# Shaping a minibinder for the DVL-1 DIX domain

A lone tryptophan sits among the strands that form this binding site, on a surface dotted with lysines. It belongs to the target, the DIX domain of human Dishevelled homolog DVL-1. The binder is a helical protein of 94 residues. Every structure and binding effect here is computed, not measured.

Target sequence: MAETKIIYHMDEEETPYLVKLPVAPERVTLADFKNVLSNRPVHAYKFFFKSMDQDFGVVKEEIFDDNAKLPCFNGRVVSWLVLAE

Starting binder, the first running best: SRRRRFRRALRLFERLAERQLPDPRFRRRLFRAFERGLERVEREGVAYYDAMGPLEDIANEVPEAKEKVEDIIDIAIAVAEDGPDDPDDFRRRR

Structure prediction before any mutation:
Amino acid sequence: MAETKIIYHMDEEETPYLVKLPVAPERVTLADFKNVLSNRPVHAYKFFFKSMDQDFGVVKEEIFDDNAKLPCFNGRVVSWLVLAE
Amino acid sequence: SRRRRFRRALRLFERLAERQLPDPRFRRRLFRAFERGLERVEREGVAYYDAMGPLEDIANEVPEAKEKVEDIIDIAIAVAEDGPDDPDDFRRRR
Repeated sequence: MAETKIIYHMDEEETPYLVKLPVAPERVTLADFKNVLSNRPVHAYKFFFKSMDQDFGVVKEEIFDDNAKLPCFNGRVVSWLVLAE
Repeated sequence: SRRRRFRRALRLFERLAERQLPDPRFRRRLFRAFERGLERVEREGVAYYDAMGPLEDIANEVPEAKEKVEDIIDIAIAVAEDGPDDPDDFRRRR
């Protein structure tokens, strides 16, 4: 059974949230993540993800393309949702 | 700082375990294994998930609790590794 855990930090909140998606880690997209956030105004947020950069190491990468695959670490996606101005 | 993130992660682990896991002896074993895992990260510089082998072993002893324990570990590691440095800074600014 394929599953991806996404741990996401909301703005300034101290404790992150965890959601589980019925999608394999190698296939999970931004659209998949947005779909499970039904009780939030997802278009109000910028979505940053823990990503590995070849030159800079671990970075927070903004992803805005709904079809983009999300970077994973140990089968988990780590994200930060930041209110857009 | 890392020490403040670790303190918050430990408190969160304990709180989530109390809420979700009924056996206090099991919870104490998990908590101590998590604490020792964070000490390994600090002392040896190993990856967070690599330091949690003993915690995973304890979780495997109780299959019906394993999913809950794995979720608690994931949330607590996110705080320890990627969380804000000082929750008390928010309160002092008032």

## Design 1

What happens when the binder takes F26I, D74L and D82G together?

Result: It is predicted to bind far worse, so the starting design stays. On helix 4, Leu74 still touches target Lys5 and Arg76 but cannot form Asp74's salt bridges to them. In the following loop, Gly82 loses a bridge to target Lys50. Position 26 makes no steady contact either way. The pose shifts, and the lost charges are plausible but unseparated causes.

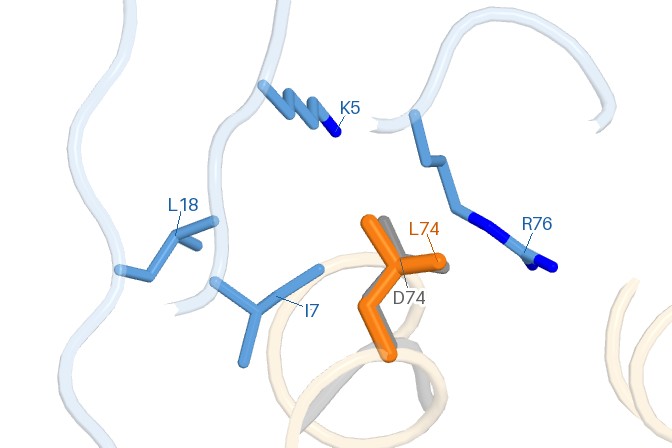
D74L, with the old side chain gray, the new one orange, and target Lys5, Ile7, Leu18 and Arg76 blue. Throughout, dashed lines are the polar contacts of just the one model drawn; the discussion ignores those that don't recur across predictions.

## Design 2

Does moving a methyl branch, with I75L on helix 4, matter?

Result: This design is predicted to bind better and becomes the running best. Ile75 rests against target Pro16 and Leu18, while Leu75 also reaches Tyr17. Branching farther from the backbone probably suits this hydrophobic patch.

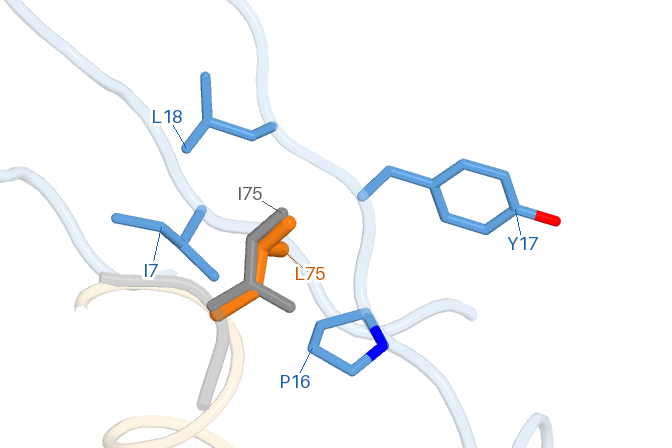
I75L beside target Pro16, Tyr17 and Leu18.

## Design 3

What does D82N, an acid turned amide, do alone?

Result: Predicted binding is worse, and the mutation is dropped. Asp82 pairs with target Lys50 and touches Trp80, whereas Asn82 lies against target His9. As the pose shifts, binder Glu81 also loses its bridge to Lys50, which may add to the cost.

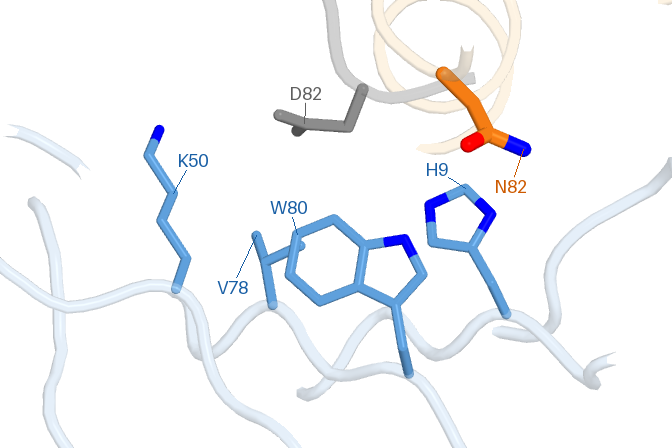
D82N near target His9, Lys50 and Trp80.

## Design 4

How do D89K, R92Y and R93K fare in the binder's tail?

Result: The design is predicted to bind about as well, and the running best stands. All three positions begin with little or no target contact. Lys89 stays free, but Tyr92 meets target Phe48 and Lys60, and Lys93 gains a salt bridge to target Asp53 and backbone hydrogen bonds with Lys60 and Glu62. Extra contacts need not bring a gain.

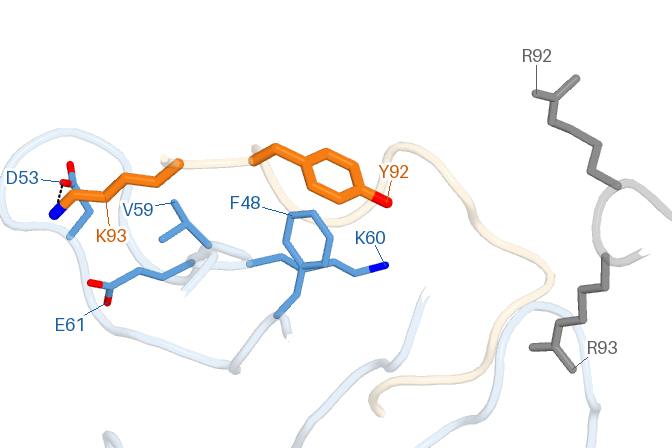
R93K and R92Y near target Phe48, Asp53 and Lys60, with the old binder laid onto the new pose.

## Design 5

What if D82N comes with V79S and P84H?

Result: The trio is predicted to bind better, and all three carry forward. Ser79 only grazes target Pro16, which Val79 packs against, and neither residue at 84 holds a steady contact. In a shifted pose, Asn82 trades the bridge to target Lys50 for hydrogen bonds to His9 and Trp80. Its neighbours may help position the amide, though no single mutation can claim the gain.

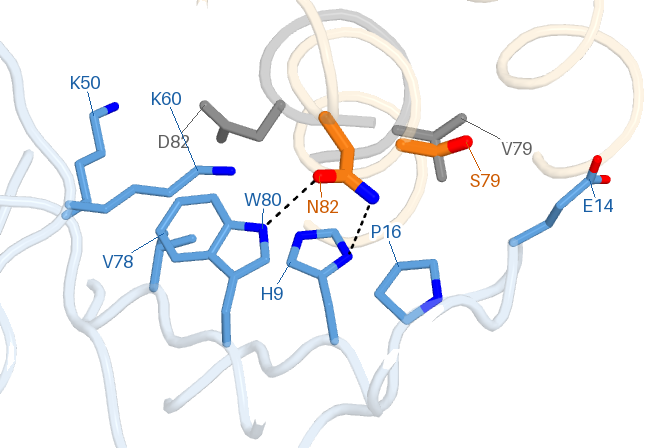
D82N and V79S with target His9, Pro16, Lys50 and Trp80.

## Design 6

How does a hydroxyl compare with that amide, in N82T?

Result: The design is predicted to bind worse, so Asn82 stays. Thr82 touches target Trp80 but loses the hydrogen bonds to it and to His9. The shorter, branched side chain probably cannot reach both partners.

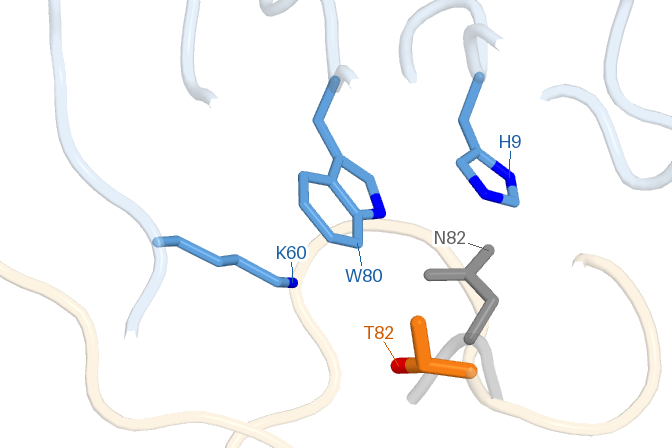
N82T beside target His9 and Trp80.

## Design 7

What comes of trimming helix 4 with I77V?

Result: Predicted binding is probably worse, and Ile77 is kept. Neither side chain steadily touches the target, yet the pose shifts and binder His84 meets target Lys60 and Trp80. The contacts offer no clear explanation.

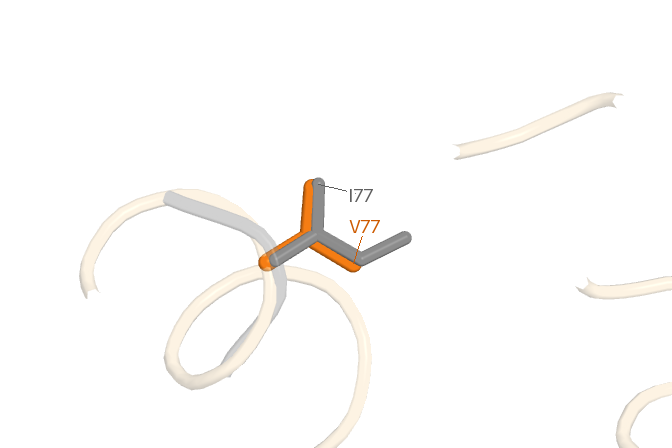
I77V, with no target residue close enough to draw.

## Design 8

What does G37A do on helix 2?

Result: This version is predicted to bind slightly better and becomes the running best. Neither residue has a lasting target contact. Alanine favors helices more than glycine does, so it may steady the binder's fold.

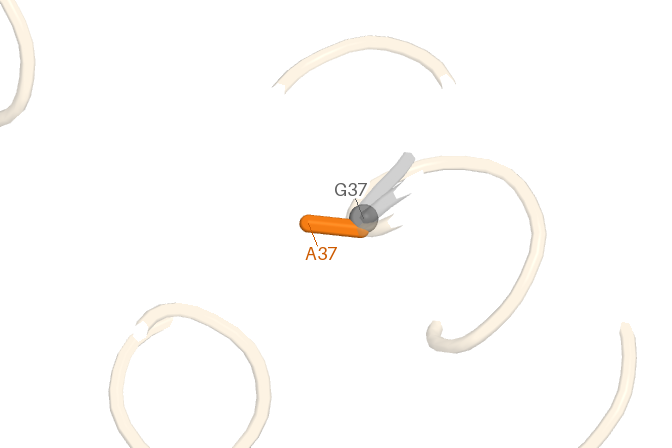
G37A, with no target residue within drawing range.

## Design 9

How does the site respond to E81W on helix 4?

Result: The design is predicted to bind far worse and is set aside. Glu81 forms a salt bridge with target Lys50. Trp81 lies against target Lys50, Val58 and Trp80 but offers no charge. The pose shifts, and binder Asn82 loses its hydrogen bond to target His9, so both lost charge and added bulk may count.

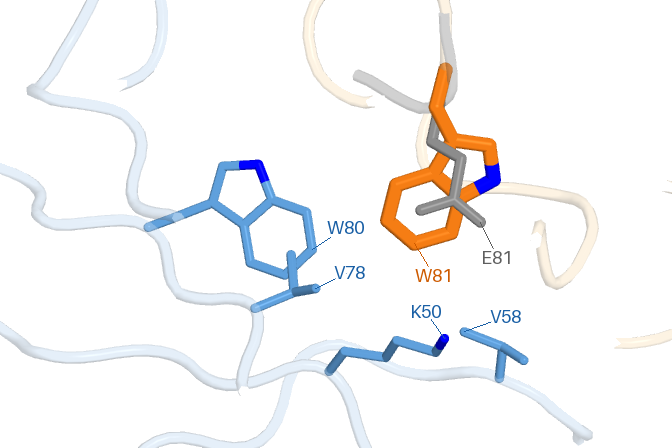
E81W among target Lys50, Val58 and Trp80.

## Design 10

What about E70Y, E81D and R91I together?

Result: Predicted binding is far worse, and none is kept. Position 70 still only brushes target Lys5, and Asp81 retains the bridge to Lys50. Residue 91 moves from target Phe56 to Asp53 and Val59. The pose shifts, breaking the links from binder Asn82 to target His9 and from binder Asp89 to target Lys60. The blame cannot be assigned to one mutation.

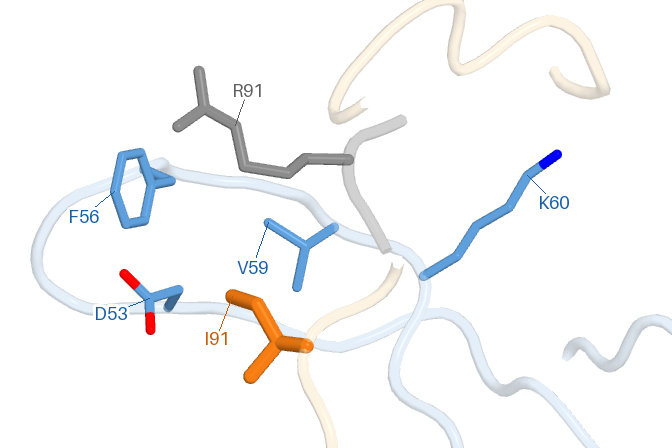
R91I near target Asp53, Phe56, Val59 and Lys60, with the old binder laid onto the new pose.

## Design 11

Does R92F in the tail make a difference?

Result: Predicted binding is essentially unchanged, and Arg92 stays. Both side chains lie against target Phe48 and Lys60, suggesting that this contact does not depend on arginine's charge.

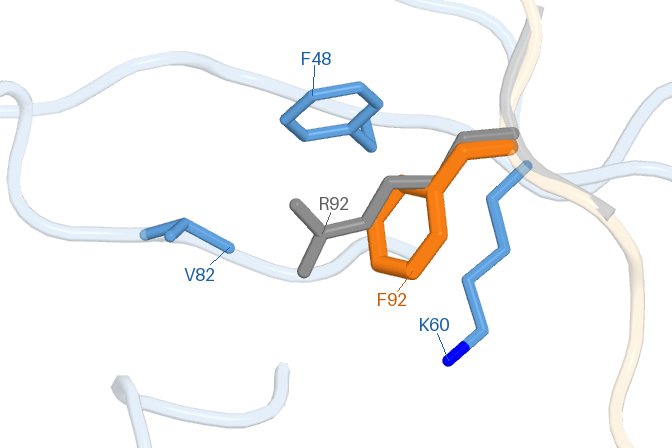
R92F beside target Phe48 and Lys60.

## Design 12

What follows from D74A on helix 4?

Result: This design is predicted to bind far worse, so Asp74 remains. The aspartate bridges target Lys5 and Arg76 and touches Ile7, while alanine merely touches Arg76. Binder Glu67 picks up a bridge to Lys5, apparently without compensating. As with leucine in design 1, a nonpolar side chain seems ill suited between two positive charges.

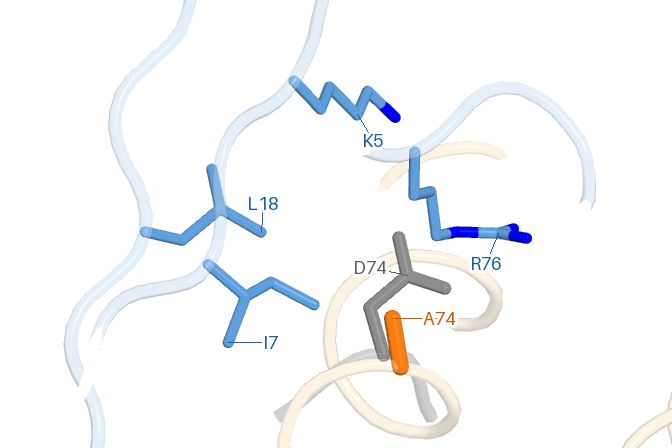
D74A with target Lys5, Ile7 and Arg76.

## Design 13

How does D71W fare, one helical turn away?

Result: It is predicted to bind far worse and is discarded. Trp71 keeps Asp71's contact with target Leu18 but forfeits the salt bridges to Lys5 and Lys20. Binder Asp74 also loses its packing against target Ile7 and Arg76. Charge pairing likely matters more here than hydrophobic surface.

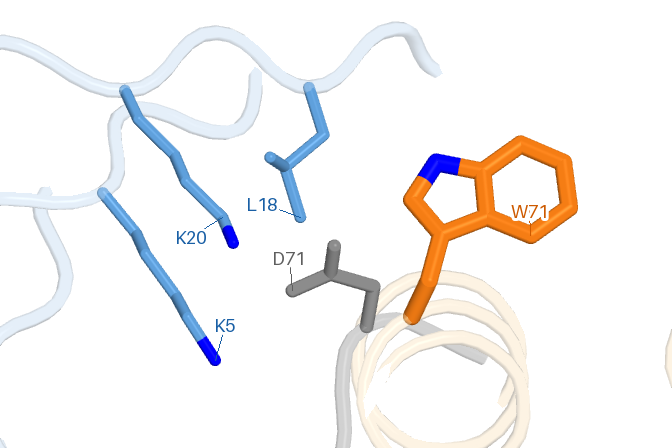
D71W with target Lys5, Leu18 and Lys20.

## Design 14

What is the combined effect of L75V, D89G and R91W?

Result: The combination is predicted to bind worse, leaving the running best in place. Val75 no longer reaches target Tyr17, and Gly89 gives up the salt bridge to target Lys60. Trp91 keeps contact with target Phe56 but loses the backbone hydrogen bond to Lys60. Any of these could contribute.

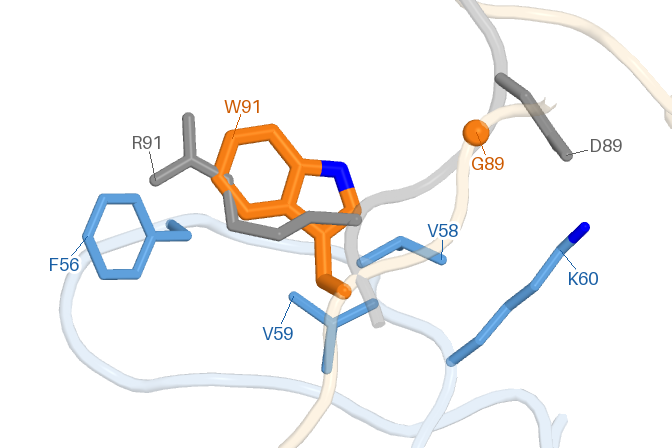
R91W and D89G near target Phe56, Val59 and Lys60.

## Design 15

What does R8H change on helix 1?

Result: The design is predicted to bind worse, and Arg8 stays. His8 keeps the contact with target Glu14 and even adds a hydrogen bond, so local contacts do not explain the loss. Changes in the tail may matter, as binder Asp89 loses its bridge to target Lys60 and binder Phe90 leaves target Val58 and Val59.

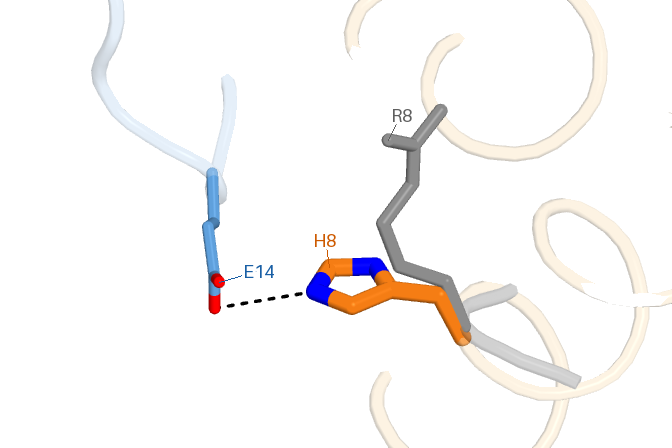
R8H beside target Glu14.

## The overall best

Design 8 is the overall best. It carries G37A, I75L, V79S, D82N and P84H, and is predicted to bind far better than the start, with a confidently modelled interface.

Final sequence: SRRRRFRRALRLFERLAERQLPDPRFRRRLFRAFERALERVEREGVAYYDAMGPLEDIANEVPEAKEKVEDIIDLAIASAENGHDDPDDFRRRR

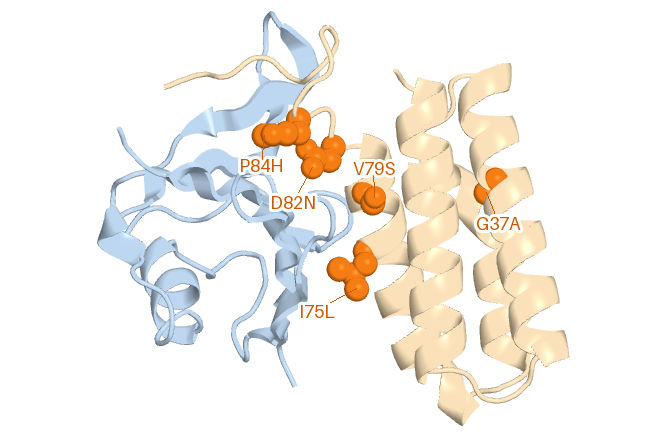
The final complex, with the target pale blue, the binder pale orange and the mutated side chains as orange spheres.

## What this target wants

The predictions favor an acidic face on binder helix 4: Asp71 for target Lys5 and Lys20, Asp74 for target Lys5 and Arg76, and Glu81 for target Lys50. Among these charges, binder Leu75 suits the target's hydrophobic Pro16, Tyr17 and Leu18. Binder Asn82 is favored in the company of Ser79 and His84, where it hydrogen bonds to target His9 and Trp80. Arginine is preferred to histidine at binder position 8, and Ala37 helps slightly from outside the interface.

The binder's tail adds packing through Phe90 and backbone hydrogen bonds to target Lys60 and Glu62, although an aromatic ring at position 92 brings no predicted gain. Above all, the predictions argue against replacing the acids at 71, 74 and 81 with nonpolar side chains, whether small or bulky.